Designing an antibody Fv against a YafQ family toxin

Our target is a YafQ family toxin from a type II toxin-antitoxin system in Actinomycetota.

The target sequence is MVLAPEPTPRFRRDVKALRKKHVDLAPLREVIDLIVADTDQARDELVRHHGMHRLRGQWEASNECHVANAGDWLLIWTTTQTQAILQRTGGHDDLFGH

The starting binder, numbered sequentially along each chain, is VH: QVQLQQSGAELARPGASVKLSCKASGYTSKKYNTNWVKQRTGQGLEWIGEIYMYYKVAYYNEKFKGKATLTADKSSSTAYMQLSSLTSEDSAVYFCTRSVYKSSGDGQSFYYWGQGTLVTVSA VL: QAVVTQESALTTSPGETVTLTCRSSTGAVDDDDDANWVQEKPDHLFTGLIGGNLQRFPGVPARFSGSLIGDKAALTITGAQTEDEAIYFCALIDFFINVFGGGTKLTVL

Predicted starting complex, target first:
């Protein structure tokens, strides 16, 4: 079942920051499309090629994956029955602070 | 090379639905988006939405949610748009055009366009 | 939702340089707005000119160039030709939303 993507205001700001750094957003879009597709094949790709896993602590109920094979680029989201709520994206220090 | 062939003109009555098609040929990648664009006579372009052909994920302009439904058949490289509950405001020429999110060096958004499909809604 | 505004019409002459602009209602246009330029010639003949990275697409004449000028995206035709008489649309992207401007009708006399 296809999920409706729902970017949070913070996620929109994270994406704008990446654009200002001239980051190619194609890898991010591809990962989001996998999340939204919500199929067994898409989930398998998220786990095997993007390191998808569940977060703990303040991010309980959220998922994390790597957007590209190399580099420090993460995506954090949660899902409902009908939505993919896109929460944060960016480098580890940007997302979790120092 | 890349060609986008759209279905023929549609004549419909108010309240009906029509389903338009856009078939791509000469394309070597399955990872692209088909965009749909509306042009009313003497007016500018309105982006309706896009569908990612590989995973069949669609994104819509809020104005067209509930009006347009995007689907795809990736085996035939054909995208579809269904327009429902037609009114005279839906009379327009509808275009498909493709986009590719840029990875280094090869983005081609809005370069290739279909020939357009005229939809006429009349009582 | 962003509104994209273009000049409704411009008139130029062969050999002249003309600049078309594209403004977003949500603020300054910059390279994170992914500005694209498209040409429409009579009978609904659409051709992409400039991609979001300000690059000309293959086969587009060198007289067409994309740039950012102040808070706007710009398309400049250096040495306009009579065949450049057309309607020019810009498109801006806001996350998952593409927004086209109303188009600029360029007349070359």
């Amino acid at each position: 079942m296809v999920l409706a993507p729902e970017p949070t205001p913070r996620f929109r700001r994270d994406v704008k920051a990446l654009r200002k750094k001239h980051v190619d957003l194609a890898p991010l879009r591809e990962v989001i499309d996998l999340i939204v597709a919500d199929t067994d094949q898409a989930r398998d790709e998220l786990v095997r090629h993007h390191g998808m896993h569940r977060l703990r602590g303040q991010w309980e109920a959220s998922n994390e994956c790597h957007v590209a094979n190399a580099g420090d680029w993460l995506l954090i989201w949660t899902t409902t029955q009908t939505q993919a709520i896109l929460q944060r994206t960016g480098g580890h220090d940007d997302l979790f602070g120092h | 090379q890349v060609q986008l062939q759209q279905s023929g003109a549609e004549l419909a009555r108010p309240g009906a639905s029509v389903k338009l098609s856009c078939k791509a040929s000469g394309y070597t990648s399955k990872k692209y988006n088909t965009n749909w664009v509306k042009q009313r006579t003497g007016q500018g372009l309105e982006w309706i939405g896009e569908i990612y052909m590989y995973y069949k994920v669609a994104y819509y302009n809020e104005k067209f949610k509930g009006k347009a439904t995007l689907t795809a058949d990736k085996s035939s490289s054909t995208a579809y748009m269904q327009l429902s509950s037609l009114t005279s405001e839906d009379s327009a020429v509808y275009f498909c055009t493709r986009s590719v999110y840029k990875s280094s060096g090869d983005g081609q958004s809005f370069y290739y366009w279909g020939q357009g499909t005229l939809v006429t809604v009349s009582a | 939702q962003a509104v994209v505004t273009q000049e409704s019409a411009l008139t130029t002459s062969p050999g002249e340089t003309v600049t078309l602009t594209c403004r977003s209602s949500t603020g300054a246009v910059d390279d994170d707005d992914d500005a694209n330029w498209v040409q429409e010639k009579p009978d609904h003949l659409f051709t992409g000119l400039i991609g979001g990275n300000l690059q000309r697409f293959p086969g587009v004449p060198a007289r067409f160039s994309g740039s950012l000028i102040g808070d706007k995206a710009a398309l400049t035709i250096t040495g306009a030709q009579t065949e450049d008489e057309a309607i020019y649309f810009c498109a801006l992207i806001d996350f998952f939303i593409n927004v086209f401007g109303g188009g600029t009708k360029l007349t070359v006399l």

Every structure and outcome here is computed, and none is measured.

We begin with VH Y101W in CDR-H3. The starting design has no reliable pose, so we cannot say what the tyrosine touches. The Y101W form is predicted to grip the target far more tightly, and becomes the running best. The tryptophan rests against target L25 and R29, with a backbone hydrogen bond to A26. Its broad ring probably anchors the loop on this helix.

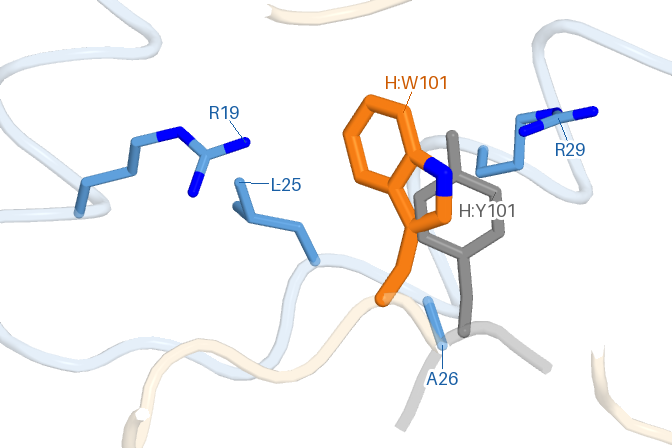
VH Y101W, with the old side chain gray, the new one orange, and target R19, L25, A26 and R29 blue. Throughout, dashed lines are the polar contacts of just the one model drawn; the discussion ignores those that don't recur across predictions.

Next is VH S103D, replacing a serine that hydrogen bonds to the backbone of target H22 and V23. The computed verdict is a badly impaired binder, and we drop the swap. No dependable pose remains, perhaps because the new negative charge sits near target D24.

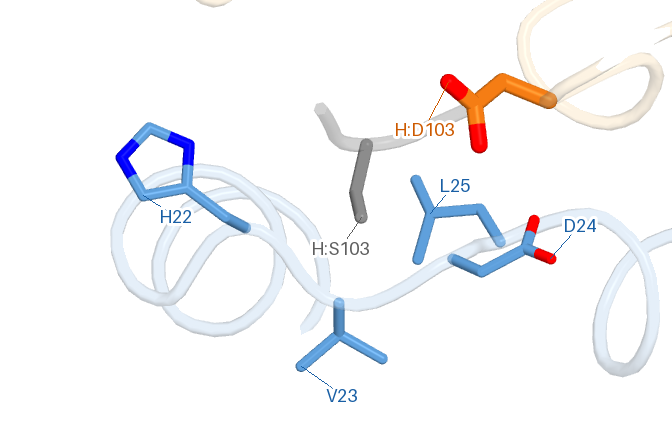
VH S103D laid onto the earlier pose, beside target H22, V23, D24 and L25.

In CDR-L1, VL D31I replaces an aspartate that only grazes target R19. Predicted binding goes down, so the aspartate stays. The isoleucine finds no stable contact, VL D30 loses its salt bridge to target K16, and VH W101 loses its backbone bond. This basic patch seems to prefer an acid to a greasy side chain.

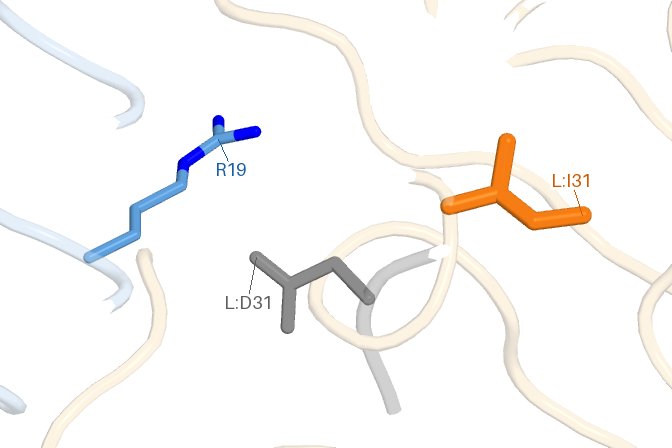
VL D31I near target R19.

Now we pair VH K31R with VH V57Y. The lysine, in CDR-H1, forms a salt bridge with target E30, and the valine, in CDR-H2, leans on target D33. Our model suggests that the pair severely hinders recognition, and we keep neither. The pose becomes uncertain. Tyrosine may be too bulky here, but we cannot separate the swaps.

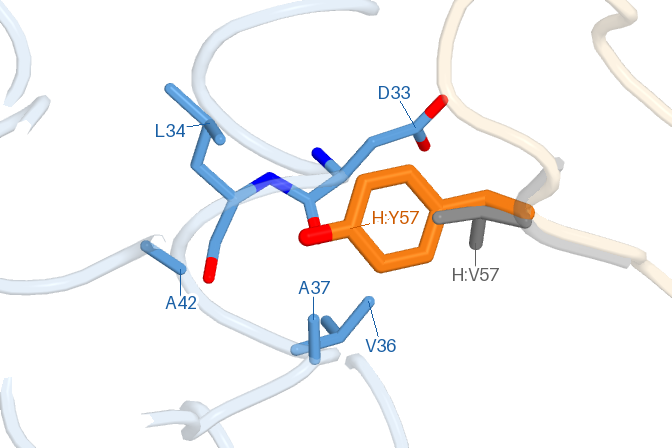
VH V57Y laid onto the earlier pose, among target D33, L34, V36, A37 and A42.

VH N33W and VH W101F both act around target R29, which the asparagine hydrogen bonds to and the tryptophan lies against. Together they greatly weaken predicted binding, and both are discarded. The model cannot place the binder reliably. Losing a polar partner for the arginine or shrinking the ring beside it could each be responsible.

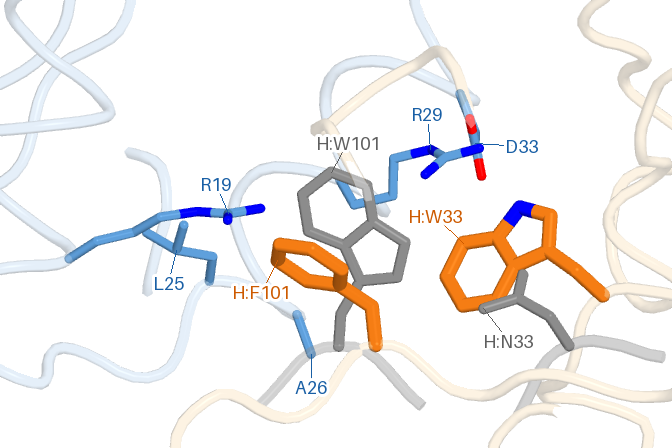
VH W101F and N33W, with target R19, L25, A26, R29 and D33.

We then combine VH K31R with VH N33S, changing the partners of target E30 and R29 respectively. The binder likely ranks far below the running best, which stands. Again no clear pose emerges. Serine may be too short to reach R29, though the arginine swap could equally be the cause.

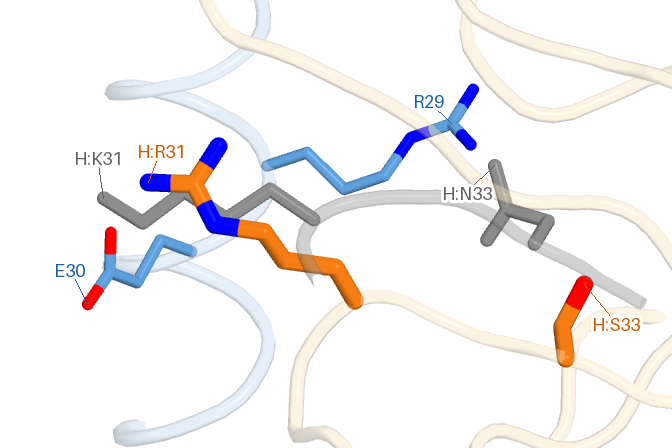
VH K31R and N33S, with target R29 and E30.

In CDR-L3, VL F95L replaces a ring nestled among target P7, F11, V15 and L86. The F95L form is expected to grip more tightly, and we carry it forward. Leucine keeps P7 and F11, while VL D32 now reaches target K16 and K20. A smaller hydrophobic side chain may let the neighboring loop settle closer.

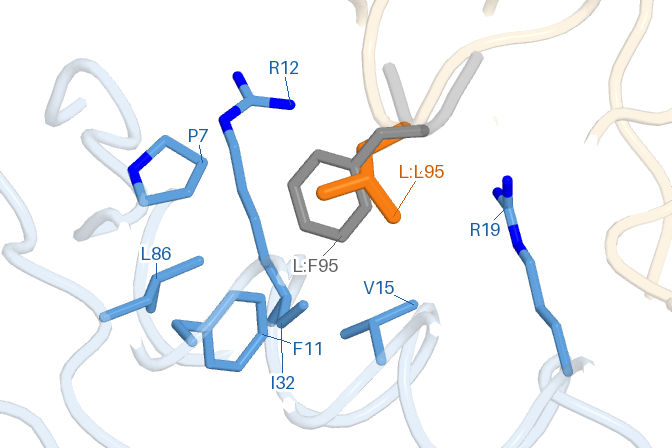
VL F95L among target P7, F11, R12, V15, R19, I32 and L86.

VH W101M replaces the tryptophan, which now covers target L25, R29 and I32 and makes backbone bonds to L25 and A26. The predicted verdict is a much poorer binder, so tryptophan stays. Methionine holds no lasting contact, and the hydrogen bonds from VH N33 to target R29 and VH Y52 to target E30 disappear. A flexible chain apparently cannot stand in for the broad, rigid ring.

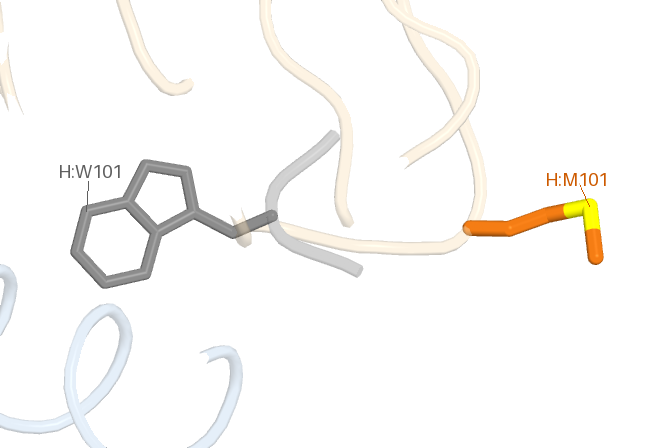
VH W101M, with the old binder laid onto the new pose and no target residue close enough to draw.

Consider VH Y59E with VL D32A. The tyrosine, in CDR-H2, touches target P5 and R29 and hydrogen bonds to D33, while the aspartate lies against target K16 and K20. Computed binding falls sharply, and we reject both. There is no trustworthy pose. Glutamate may repel target D33, and alanine removes an acid from beside the lysines.

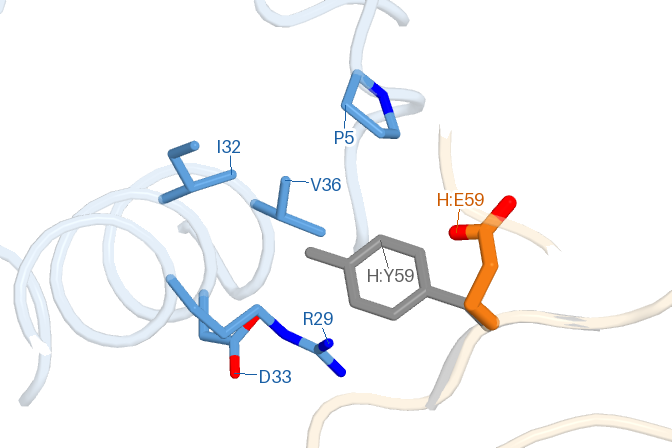
VH Y59E laid onto the earlier pose, with target P5, R29, I32, D33 and V36.

VH V57A comes with VL I93S. The valine sits on target D33, and the isoleucine, in CDR-L3, just brushes target R19. Our model suggests that the pair enhances recognition, and it joins the running best. Alanine touches target D33 and V36, and VH Y59 gains target I32, although the serine has no stable contact and VH K31 lets go of target E30. Less bulk may allow a closer approach, but neither swap can claim the credit alone.

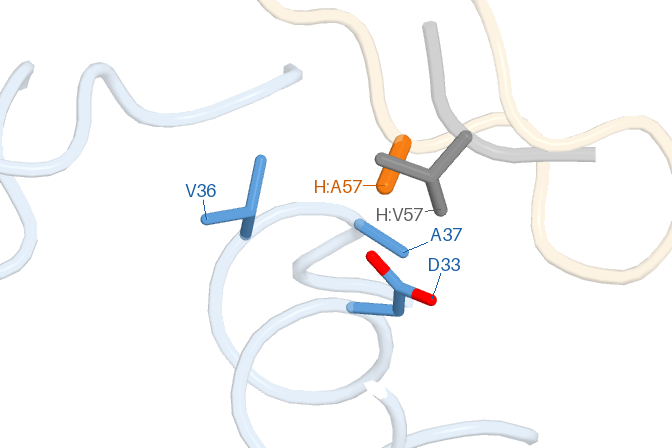
VH V57A against target D33, V36 and A37.

Now take VH S103K with VL D33Q. The serine currently hydrogen bonds to target D24, and the aspartate has no consistent contact. These swaps strengthen predicted binding, and we keep both. The lysine only skims target D24 and A26, but VL Q33, D30 and D31 all gain backbone hydrogen bonds to target R19. Better seating of CDR-L1 or a favorable charge near D24 could explain the gain.

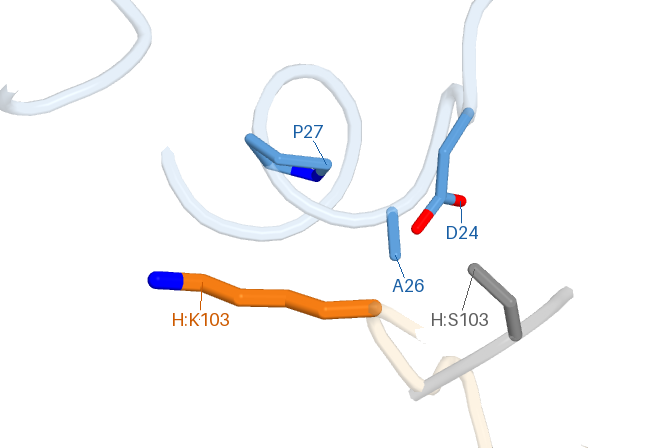
VH S103K near target D24, A26 and P27, with the old binder laid onto the new pose.

VH A57L enlarges the alanine now tucked against target D33, V36 and A37. With it, the binder likely ranks far below the running best, so alanine stays. Leucine adds target V2, but VH Y59 loses target I32 and V36, and VH N33 loses its bond to R29. The extra bulk probably pries its neighbors off the helix.

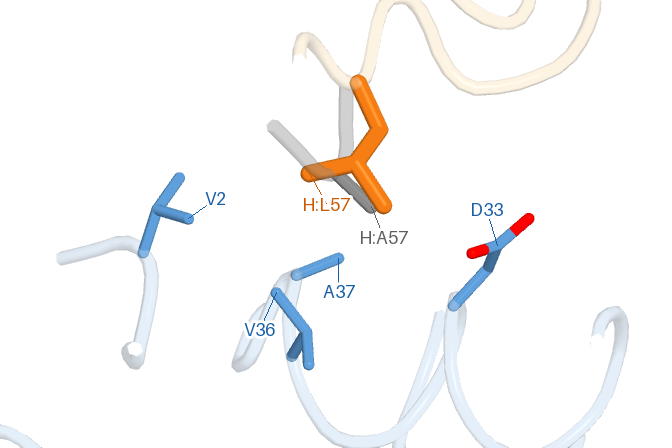
VH A57L with target V2, D33, V36 and A37.

We turn to VH Y55P with VL D30V. The tyrosine, in CDR-H2, rests on target L34, and the aspartate makes a backbone bond to target R19. This form is predicted to grip less tightly, and is set aside. Proline touches target D33, L34 and A37, but valine makes no steady contact. VH Y52 takes over from VH N33 in bonding to target R29, suggesting a rearrangement that does not repay the losses.

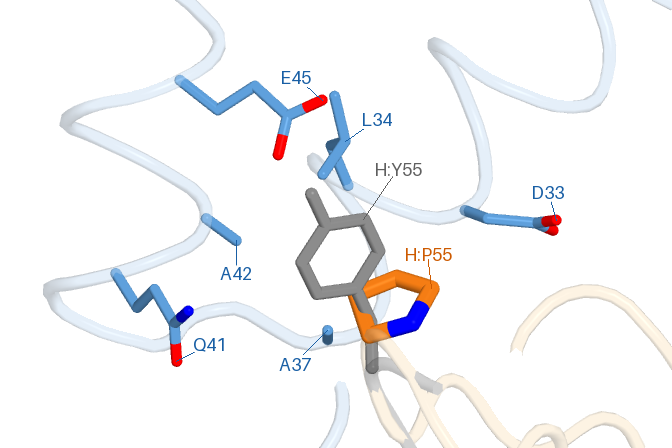
VH Y55P with target D33, L34, A37, Q41, A42 and E45.

VH Y55R changes that same tyrosine on target L34, this time alone. The modelled verdict is a heavily impaired binder, and we retain tyrosine. Yet the arginine keeps L34 and adds salt bridges to target E30 and E45. The contacts do not explain this result.

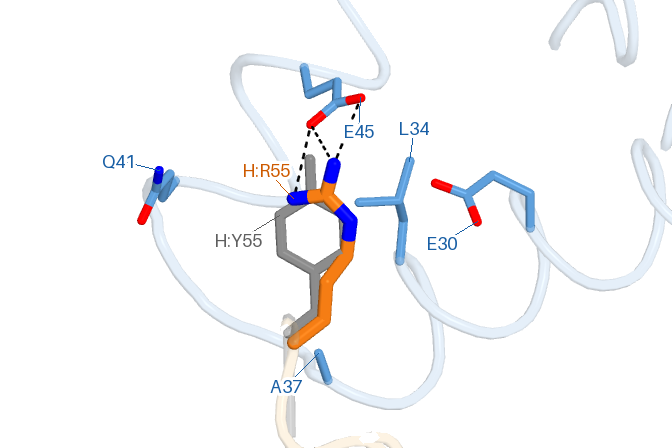
VH Y55R with target E30, L34, A37, Q41 and E45.

Next, VH W101M is paired with VL D34Y. The tryptophan covers target L25, A26 and R29, and the aspartate forms a salt bridge with target R19. Expected binding drops steeply, and neither swap survives. Tyrosine touches and hydrogen bonds to R19, but methionine again finds no hold, and VH N33 loses R29. W101M was very costly alone, so we learn little about the tyrosine.

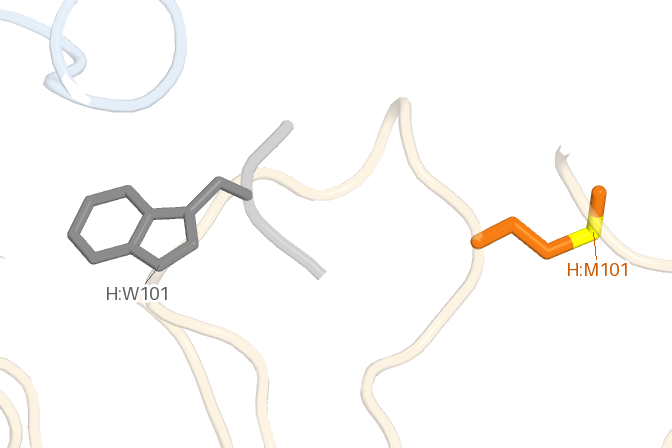
VH W101M, with the old binder laid onto the new pose and no target residue within drawing range.

VH Y59W comes with VL D94E. The tyrosine spans target P5, R29, I32 and V36 and hydrogen bonds to both the side chain and backbone of D33, while the aspartate, in CDR-L3, grazes target R12. Our model suggests that the pair strongly hinders recognition, so we leave it behind. Tryptophan gives up V36 and the backbone bond, and glutamate makes no lasting contact. Tyrosine's shape and hydroxyl may fit better, though the swaps are not separated.

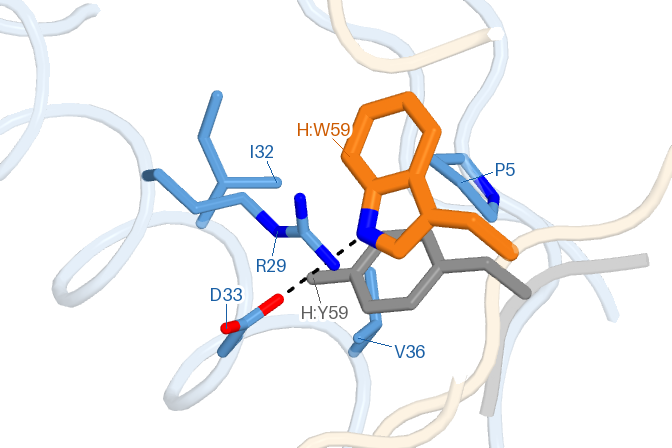
VH Y59W with target P5, R29, I32, D33 and V36.

The overall best carries VH V57A, Y101W and S103K with VL D33Q, I93S and F95L. It has a confidently modelled interface and is predicted to bind far better than the start.

Its sequence is VH: QVQLQQSGAELARPGASVKLSCKASGYTSKKYNTNWVKQRTGQGLEWIGEIYMYYKAAYYNEKFKGKATLTADKSSSTAYMQLSSLTSEDSAVYFCTRSVWKKSGDGQSFYYWGQGTLVTVSA VL: QAVVTQESALTTSPGETVTLTCRSSTGAVDDDQDANWVQEKPDHLFTGLIGGNLQRFPGVPARFSGSLIGDKAALTITGAQTEDEAIYFCALSDLFINVFGGGTKLTVL

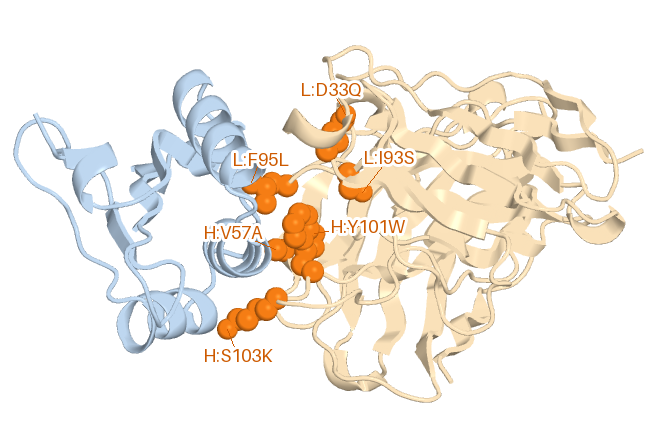
The final complex, with the target pale blue, the binder pale orange and the changed side chains as orange spheres.

So what does this target want? The predictions favor surrounding target R29, with tryptophan at VH 101 against it and polar partners at VH N33 and E50. Along the same helix, they favor tyrosine at VH 59 on target I32, D33 and V36, tyrosine at VH 55 on L34, and a small side chain at VH 57. The hydrophobic patch around target F11 suits leucine at VL 95 beside VL F96. Target K16 and R19 suit an acidic, polar CDR-L1, with salt bridges from VL D31 and D34.

The predictions argue against methionine at VH 101, bulk at VH 57, an acid at VH 103, and a hydrophobic residue at VL 31. They also counsel against chasing extra contacts for their own sake, since even new salt bridges at VH 55 come with much weaker computed binding.